# Reshaping a minibinder for a GNAT family protein

Our target is a GNAT family protein.

Target sequence: MNIRRLLVSDAPAVQALRLAGLLEAPTAFGSSHEEEKDWPTSVVATLLQHGVDLAFFGAFRAQSLIGAVAFDRERVTHRSHKGLIWGMYVLPDYRSMGVARALLAHLLAFAADVPGVRQLNATVNSGNAIALRLFESFGFRAFGVEPDAMFIAGQFHSETHLCLHLSSTSTR

Starting minibinder: MERVKVAIMKISRDFGLIHKRRRVIAAIIKKIRNEPFSPEEVLELVKEKLSDDPDVEDFLEELKKEL

The predicted pose of the binder on its target:
Amino acid sequence: MNIRRLLVSDAPAVQALRLAGLLEAPTAFGSSHEEEKDWPTSVVATLLQHGVDLAFFGAFRAQSLIGAVAFDRERVTHRSHKGLIWGMYVLPDYRSMGVARALLAHLLAFAADVPGVRQLNATVNSGNAIALRLFESFGFRAFGVEPDAMFIAGQFHSETHLCLHLSSTSTR
Amino acid sequence: MERVKVAIMKISRDFGLIHKRRRVIAAIIKKIRNEPFSPEEVLELVKEKLSDDPDVEDFLEELKKEL
């Protein structure tokens, strides 16, 4: 298994992984398979362009993309010290193999080197105990539960909000 | 229309809206896919869908440059 930053050339694989996730685990995403299924590859490639404010990381087994996660810095001046973590997904056949842990570790190492970012925020479906324990094992702490955050297939889902404060490198 | 969708995604990325507004952006891109739109109609669609975003006017200014 190899973890690396995803590049423009990975756009077809990234789109395929996202579409698989939208079908298999809709509670993990803010949009639907129907909404994204016909996106041109060029639209997906735009997300993968080089920069420090938005970065996608992928887990590969041989040449196959099996999981991904995104780091997304807040652009608003008053919030630019914050990075968001979203889009964590691992194909079902590769779960319980440390893939999500390796992705998150790689993202945290990247974020530690982004100037001015002092904290990371993530949101997890409150019913997803495995994901909650994963984030907590890296030092994330839950600071709130948003009741009825999503309504999917006739059911309301609460979301747990987590934060990790990074070592202060911007003060020195 | 692919060029317009790329422009919308690029500006969304630059404005930090990809996660926060994912559903809205996806709806805009889907709507353009299903119907041909003039530049004016694209601007009206984006203005409508992002009307509650404090940066919508700046977004529209950047989008005009790509249309």

Every structure and binding effect we discuss is computed, and none is measured.

## 1. R13K and H19T

We begin with two swaps in the binder. R13, on helix 1, rests against target L47, Q49 and L54 and hydrogen-bonds to the backbone of the first two. H19, in the following loop, leans on target W86.

By the model's reckoning, this candidate is a far weaker binder than the parent sequence, our best design so far. No reliable pose emerges. Lysine keeps arginine's charge, so charge alone is apparently not enough, though losing the histidine ring could also be responsible.

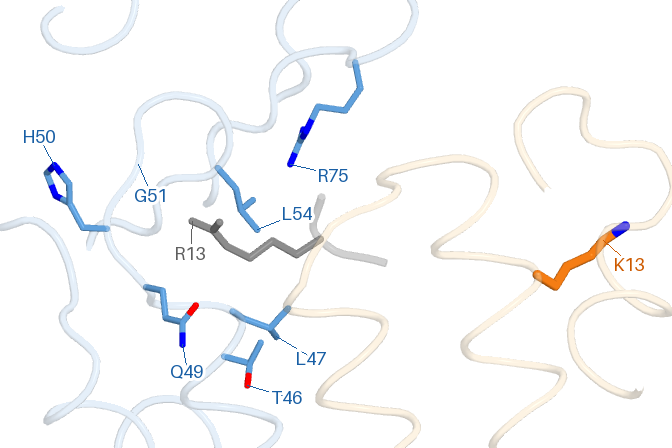
R13K overlaid on the parent's pose near target L47, Q49 and L54, with the old side chain gray, the new one orange and target residues blue. These views use one predicted model apiece and draw its polar contacts as dashes; a bond that most other predictions lack is treated as absent in the text.

## 2. K5R, R13N, R23M and K30M

Here R13 changes along with K5, which touches target P40, and helix 2's R23 and K30, which meet target E35 and E34.

With these swaps, predicted association deteriorates sharply, and the binder cannot be placed with confidence. Removing two positive charges beside target glutamates may contribute.

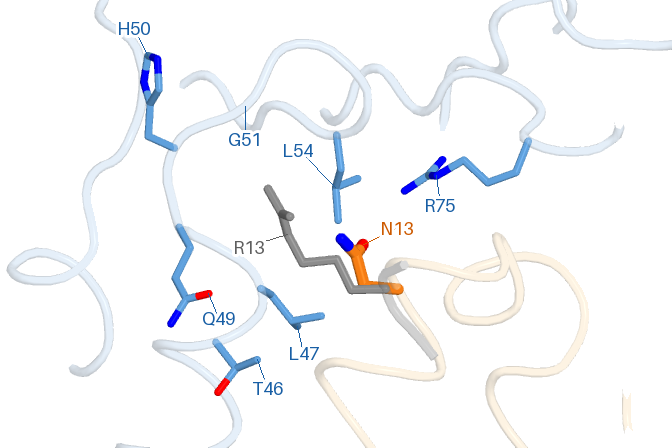
R13N overlaid on the parent's pose near target L47, Q49 and L54.

## 3. E2F, M9F, R22G and A26K

In the binder, E2 hydrogen-bonds to target S42, and M9 nestles among target W39, V43, T46 and L47. R22 forms a salt bridge with target E36, while A26 sits against target E35 and W39.

With the parent sequence as the baseline, these swaps greatly lower computed affinity. The pose is uncertain, but lost polar bonds and crowding around target W39 are both plausible.

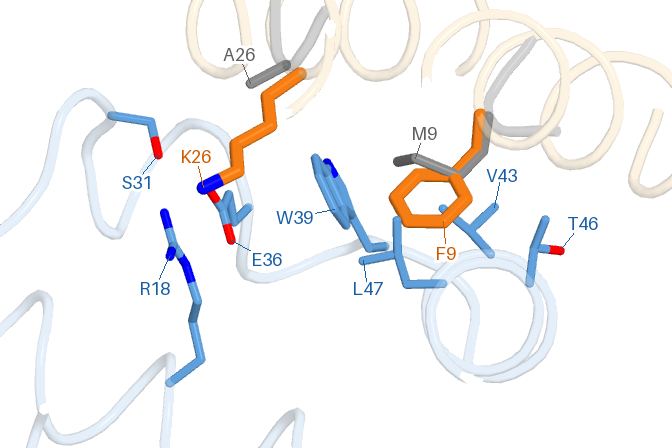
M9F and A26K overlaid on the parent's pose near target E36, W39 and V43.

## 4. V6I, G16I, R22E and K30Q

Binder V6 touches target S42 and V43, and G16 grazes target R75. R22 and K30 supply the salt bridges of helix 2.

If tested, this candidate should come out far behind the parent sequence. We get no dependable pose. One suspect is the charge reversal at position 22, which could repel target E36.

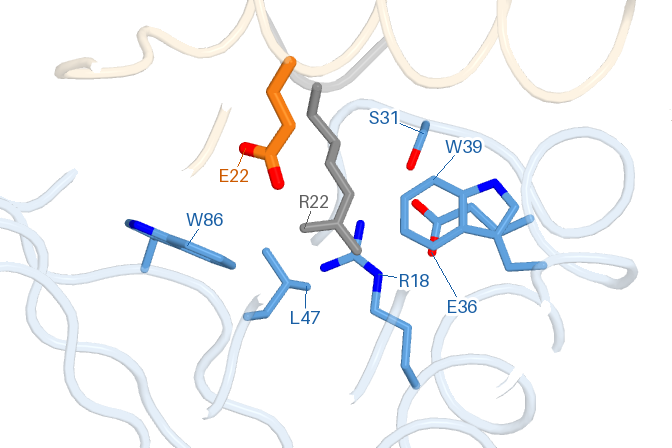
R22E overlaid on the parent's pose near target R18, E36 and W39.

## 5. I18A and R22E

Again R22, the partner of target E36, changes sign. We also trim loop residue I18, which lies against target L47 and W86.

The model reckons this a much weaker binder than the parent sequence and settles on no clear pose. Glutamate might seem a good match for nearby target R18, but neither candidate carrying it supports that idea.

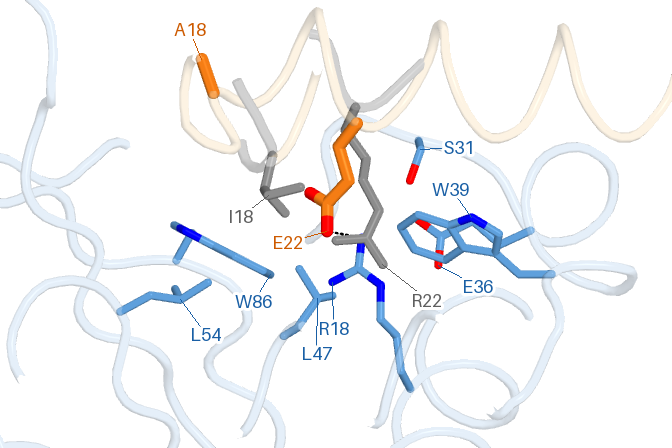
R22E and I18A with target R18, E36, L47 and W86.

## 6. G16W and I29W

Now tryptophans replace binder G16, at the fringe of target R75, and I29, which rests on target W39.

With this pair, modelled association seems to deteriorate severely, leaving no trustworthy pose. The large rings may not fit, or the loop may need glycine's flexibility.

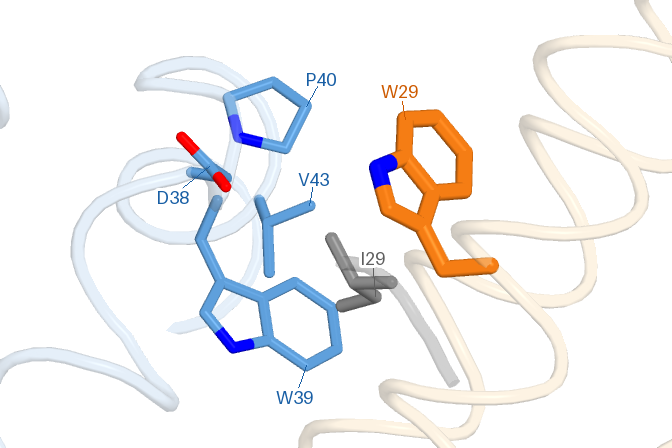
I29W with target D38, W39, P40 and V43.

## 7. V6T and D14E

Both swaps lie on helix 1, where V6 meets target S42 and V43 and D14 brushes target R75.

Relative to the parent sequence, they keep predicted affinity about at baseline, and we do not adopt them. Both new residues retain the old contacts, and binder R23 gains target G30 and S31. Threonine resembles valine in shape and glutamate preserves the charge, which probably explains the tolerance.

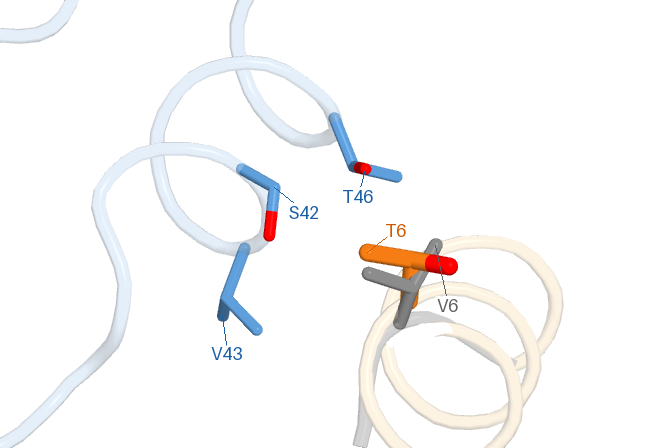
V6T with target S42, V43 and T46.

## 8. R13V, D14E, I18A and H19G

Here D14E, near target R75, accompanies the shortening of binder R13, I18 and H19, which between them cover target L47, L54 and W86.

In a test, this candidate should trail the parent sequence by a wide margin. Its placement is unresolved; perhaps this sequence cannot spare so much packing at once.

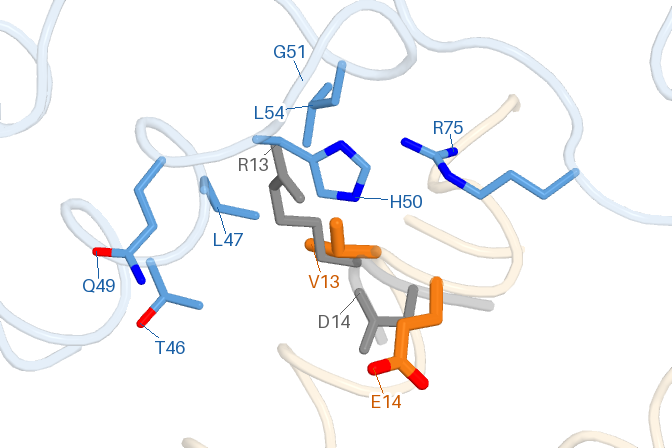
R13V and D14E with target L47, L54 and R75.

## 9. F15L and K30H

Binder F15, on helix 1, only skims target R75, while K30 pairs its charge with target E34.

By the model's reckoning, this variant is a stronger binder, and it becomes the parent sequence. L15 remains peripheral, and H30 trades the salt bridge for packing against target E34 and E35. The ring may suit that surface, though we cannot separate the two swaps.

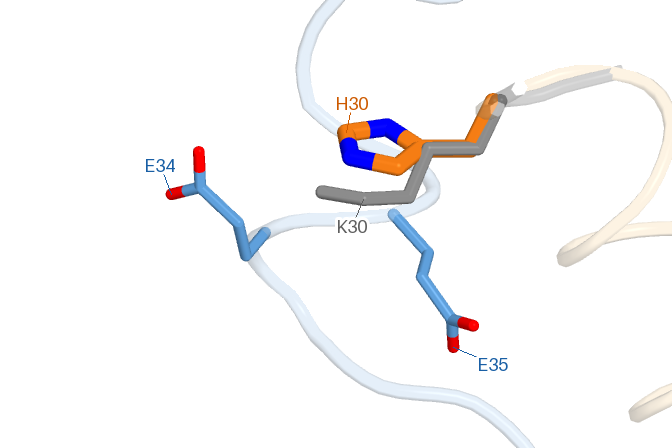
K30H with target E34 and E35.

## 10. R3M and R13V

Binder R3 has no lasting contact with the target. R13 now rests on target Q49 and L54, with a backbone hydrogen bond to target R75.

With these swaps, computed association seems to deteriorate. V13 keeps the backbone bond and target L54 but loses target Q49. Shorter reach could matter, as could the loss of two positive charges.

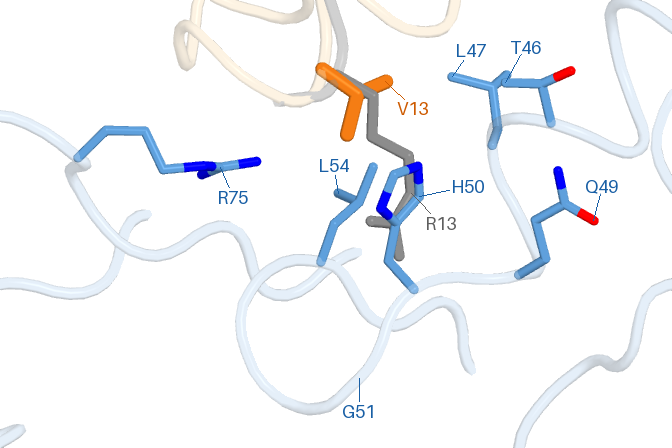
R13V with target Q49, L54 and R75.

## 11. E2I and R22Q

Binder E2 touches target P40 and bonds to target S42. R22 bridges to target E36 and lies on target W39.

Against the parent sequence, this pair lowers predicted affinity. I2 keeps only the proline contact, while Q22 hydrogen-bonds to target R18, S31 and the G30 backbone. Those new bonds apparently do not repay what the two positions give up.

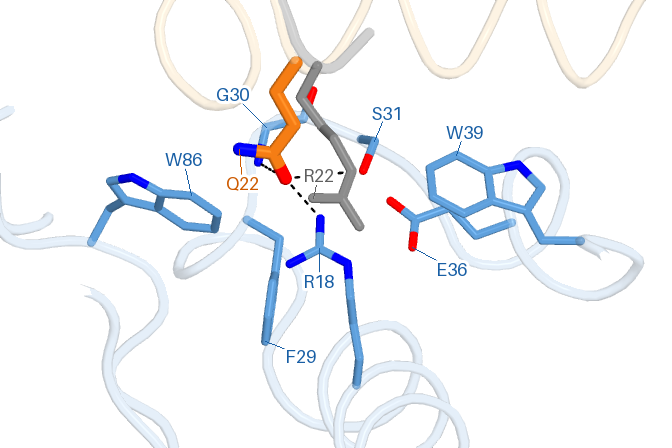
R22Q with target R18, G30, S31 and E36.

## 12. I18Y and R22I

We enlarge binder I18, beside target L47 and W86, and put a hydrocarbon side chain in place of R22, beside target E36 and W39.

If tested, this candidate should finish far behind the parent sequence. Y18 keeps the same partners, but I22 rests only on target G30. The missing salt bridge is a likely cost, although tyrosine's bulk may add to it.

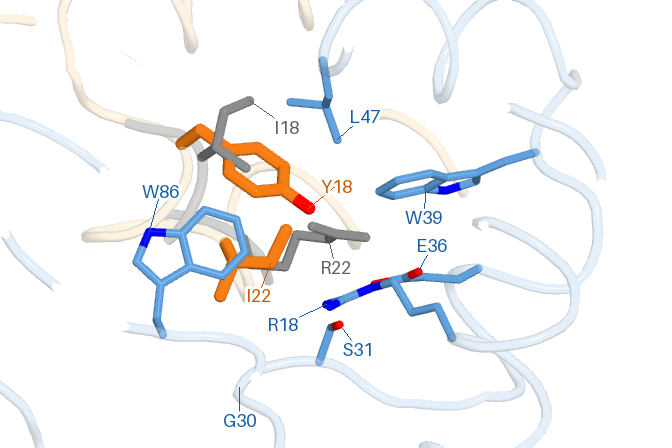
R22I and I18Y with target G30, E36, W39 and W86.

## 13. E2M, K5R, M9F and R33Q

Binder E2 and K5 both meet target P40, M9 fills the patch around target V43, and loop residue R33 grazes target D38.

The model rates this variant a far weaker binder than the parent sequence. M2 loses the bond to target S42, R5 loosens from target P40, and F9 loses target T46, while Q33 stays marginal. A rigid ring may follow this patch less well than flexible methionine.

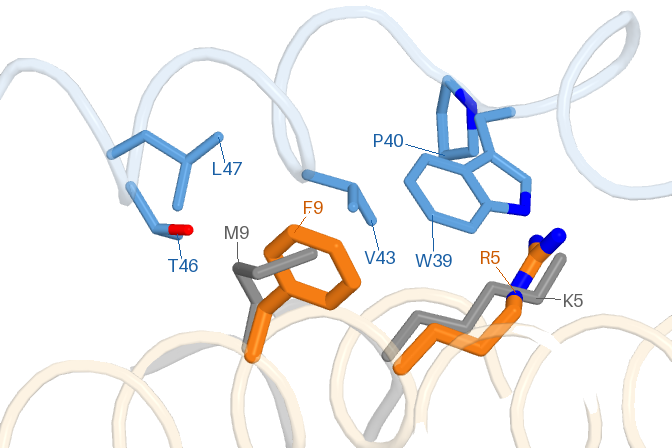
M9F and K5R with target W39, P40, V43 and T46.

## 14. I11V, R13V, I18A and D55Q

Binder I11 and D55 make no steady contact. R13 touches target Q49 and L54, and I18 touches target L47 and W86.

With these four, predicted association seems to improve, and we carry them all forward. V13 lies against target L47 and L54, keeping its backbone bond. A18 just reaches target L47, Q55 brushes target V76, and binder K20 gains target L84.

Notice that R13V and I18A both appeared in losing candidates. Their effect may depend on the accompanying swaps, and the contacts do not clearly explain this gain.

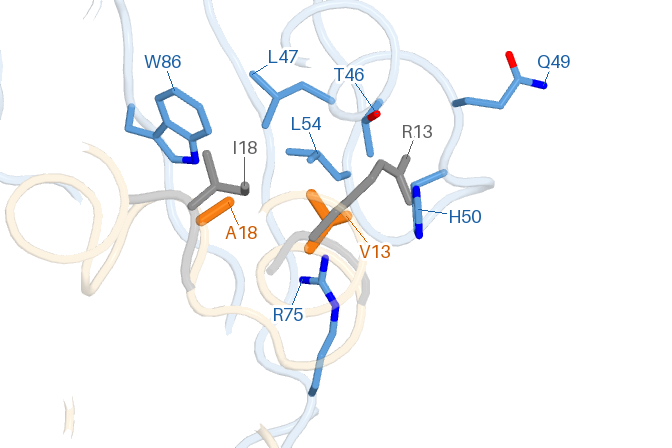
R13V and I18A with target L47, L54 and W86.

## 15. K5L and L15F

We replace binder K5, on target P40, and restore phenylalanine at position 15, on the edge of target R75.

Taking the new parent sequence as the baseline, these swaps lower modelled affinity. Both positions keep their contacts, but their neighbors shift. Despite new backbone bonds, binder K20 loses its salt bridge to target E74, V6 leaves target V43, and H19 leaves target W86. The cost may therefore be indirect.

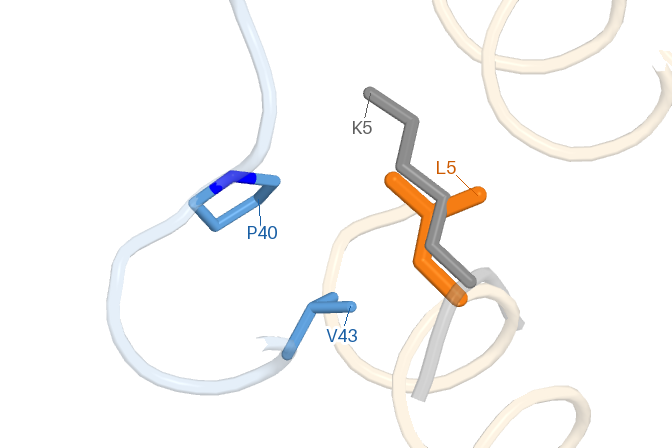
K5L with target P40 and V43.

## 16. E2Y, K5M, H19W and K20Y

Binder E2 and K5 sit on target P40. In the loop, H19 meets target W86, and K20 engages target E74 and L84.

Put to a test, this candidate should fall far behind the parent sequence. Y2 and M5 still touch the proline, and W19 spreads over target G30, W86 and T123. But Y20 finds no steady partner, and binder R22 abandons target E36 and W39 for target D72. The bulkier loop may gain surface at the expense of better interactions.

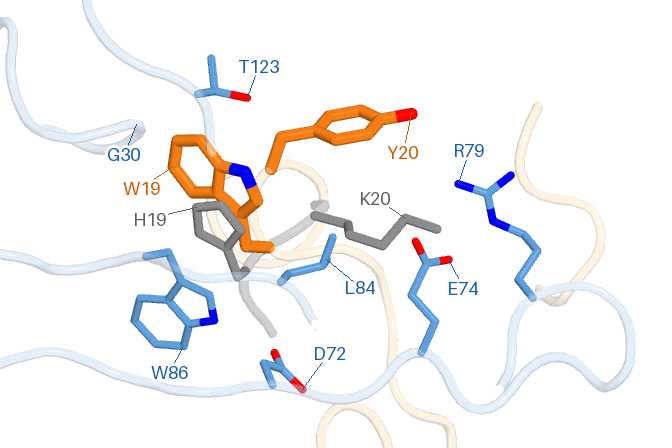
H19W and K20Y with target G30, E74, W86 and T123.

## 17. H19G and R23G

Here we remove two binder side chains: H19, against target W86, and R23, lightly touching target G30, S31 and E35.

By the model's reckoning, this is a stronger binder than the parent sequence, and both swaps stay. The glycines make only glancing contacts, but binder R22 now presses against target R18, and Q55 against target V76. Less bulk may let other residues settle closer.

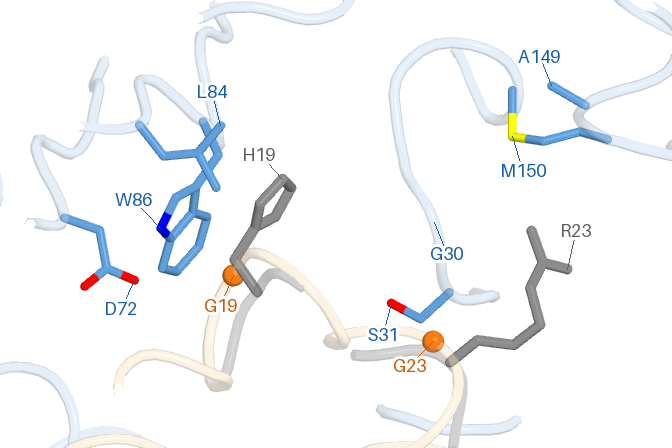
R23G and H19G with target G30, S31 and W86.

## 18. E2Y, G19N, A26I and I29W

Binder E2 bonds to target S42, and G19 lies near target W86. On helix 2, A26 skims target E35, E36 and W39, and I29 rests on that same tryptophan.

With these swaps, predicted association deteriorates greatly, and no convincing pose remains. Every replacement is larger, so crowding is a reasonable guess.

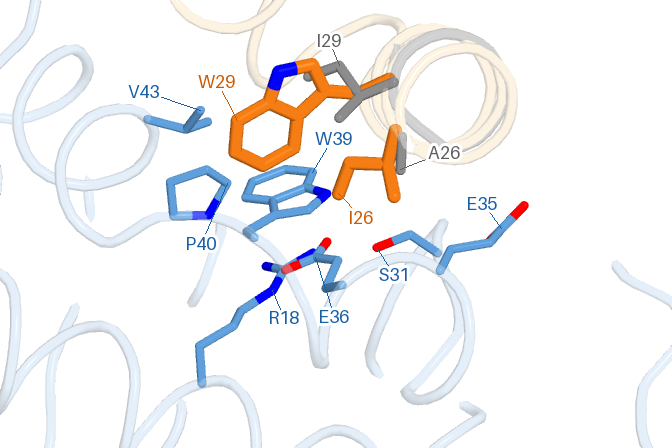
A26I and I29W overlaid on the parent's pose near target E35, E36 and W39.

## What this target wants

Our best design is candidate 17, predicted to bind far better than the start. It carries I11V, R13V, F15L, I18A, H19G, R23G, K30H and D55Q.

Final sequence: MERVKVAIMKVSVDLGLAGKRRGVIAAIIHKIRNEPFSPEEVLELVKEKLSDDPQVEDFLEELKKEL

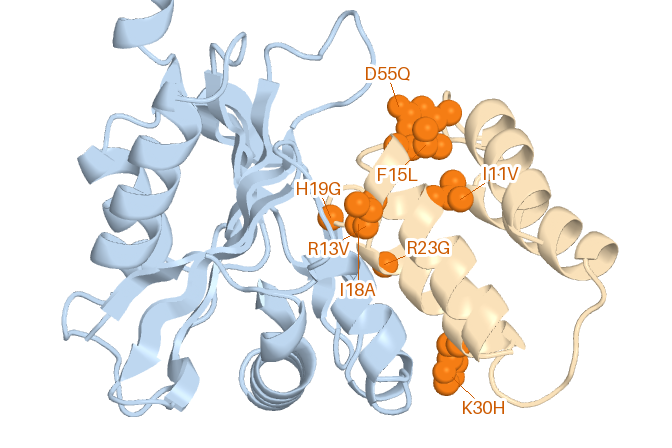
The final complex, with the target pale blue, the binder pale orange and side chains that differ from the start as orange spheres.

The predictions favor moderately sized, mostly nonpolar side chains along helix 1: valine or threonine at 6 against target V43, methionine at 9 between target W39 and L47, and, in the final context, valine at 13 against target L54. Beside them, binder E2 and K5 cover target P40, with E2 bonding to target S42.

They also favor two salt bridges, from binder K20 to target E74 and from binder R22 to target E36. Every candidate replacing either binder residue fares worse, though always with other swaps present. Binder I29 on target W39, H30 on target E34 and E35, and Q55 on target V76 complete the interface.

Finally, the predictions lean toward small residues at binder positions 18, 19, 23 and 26, and away from aromatic bulk at 9, at 29 or in the loop between helices 1 and 2. Because the swaps come in groups, these are best treated as preferences for combinations.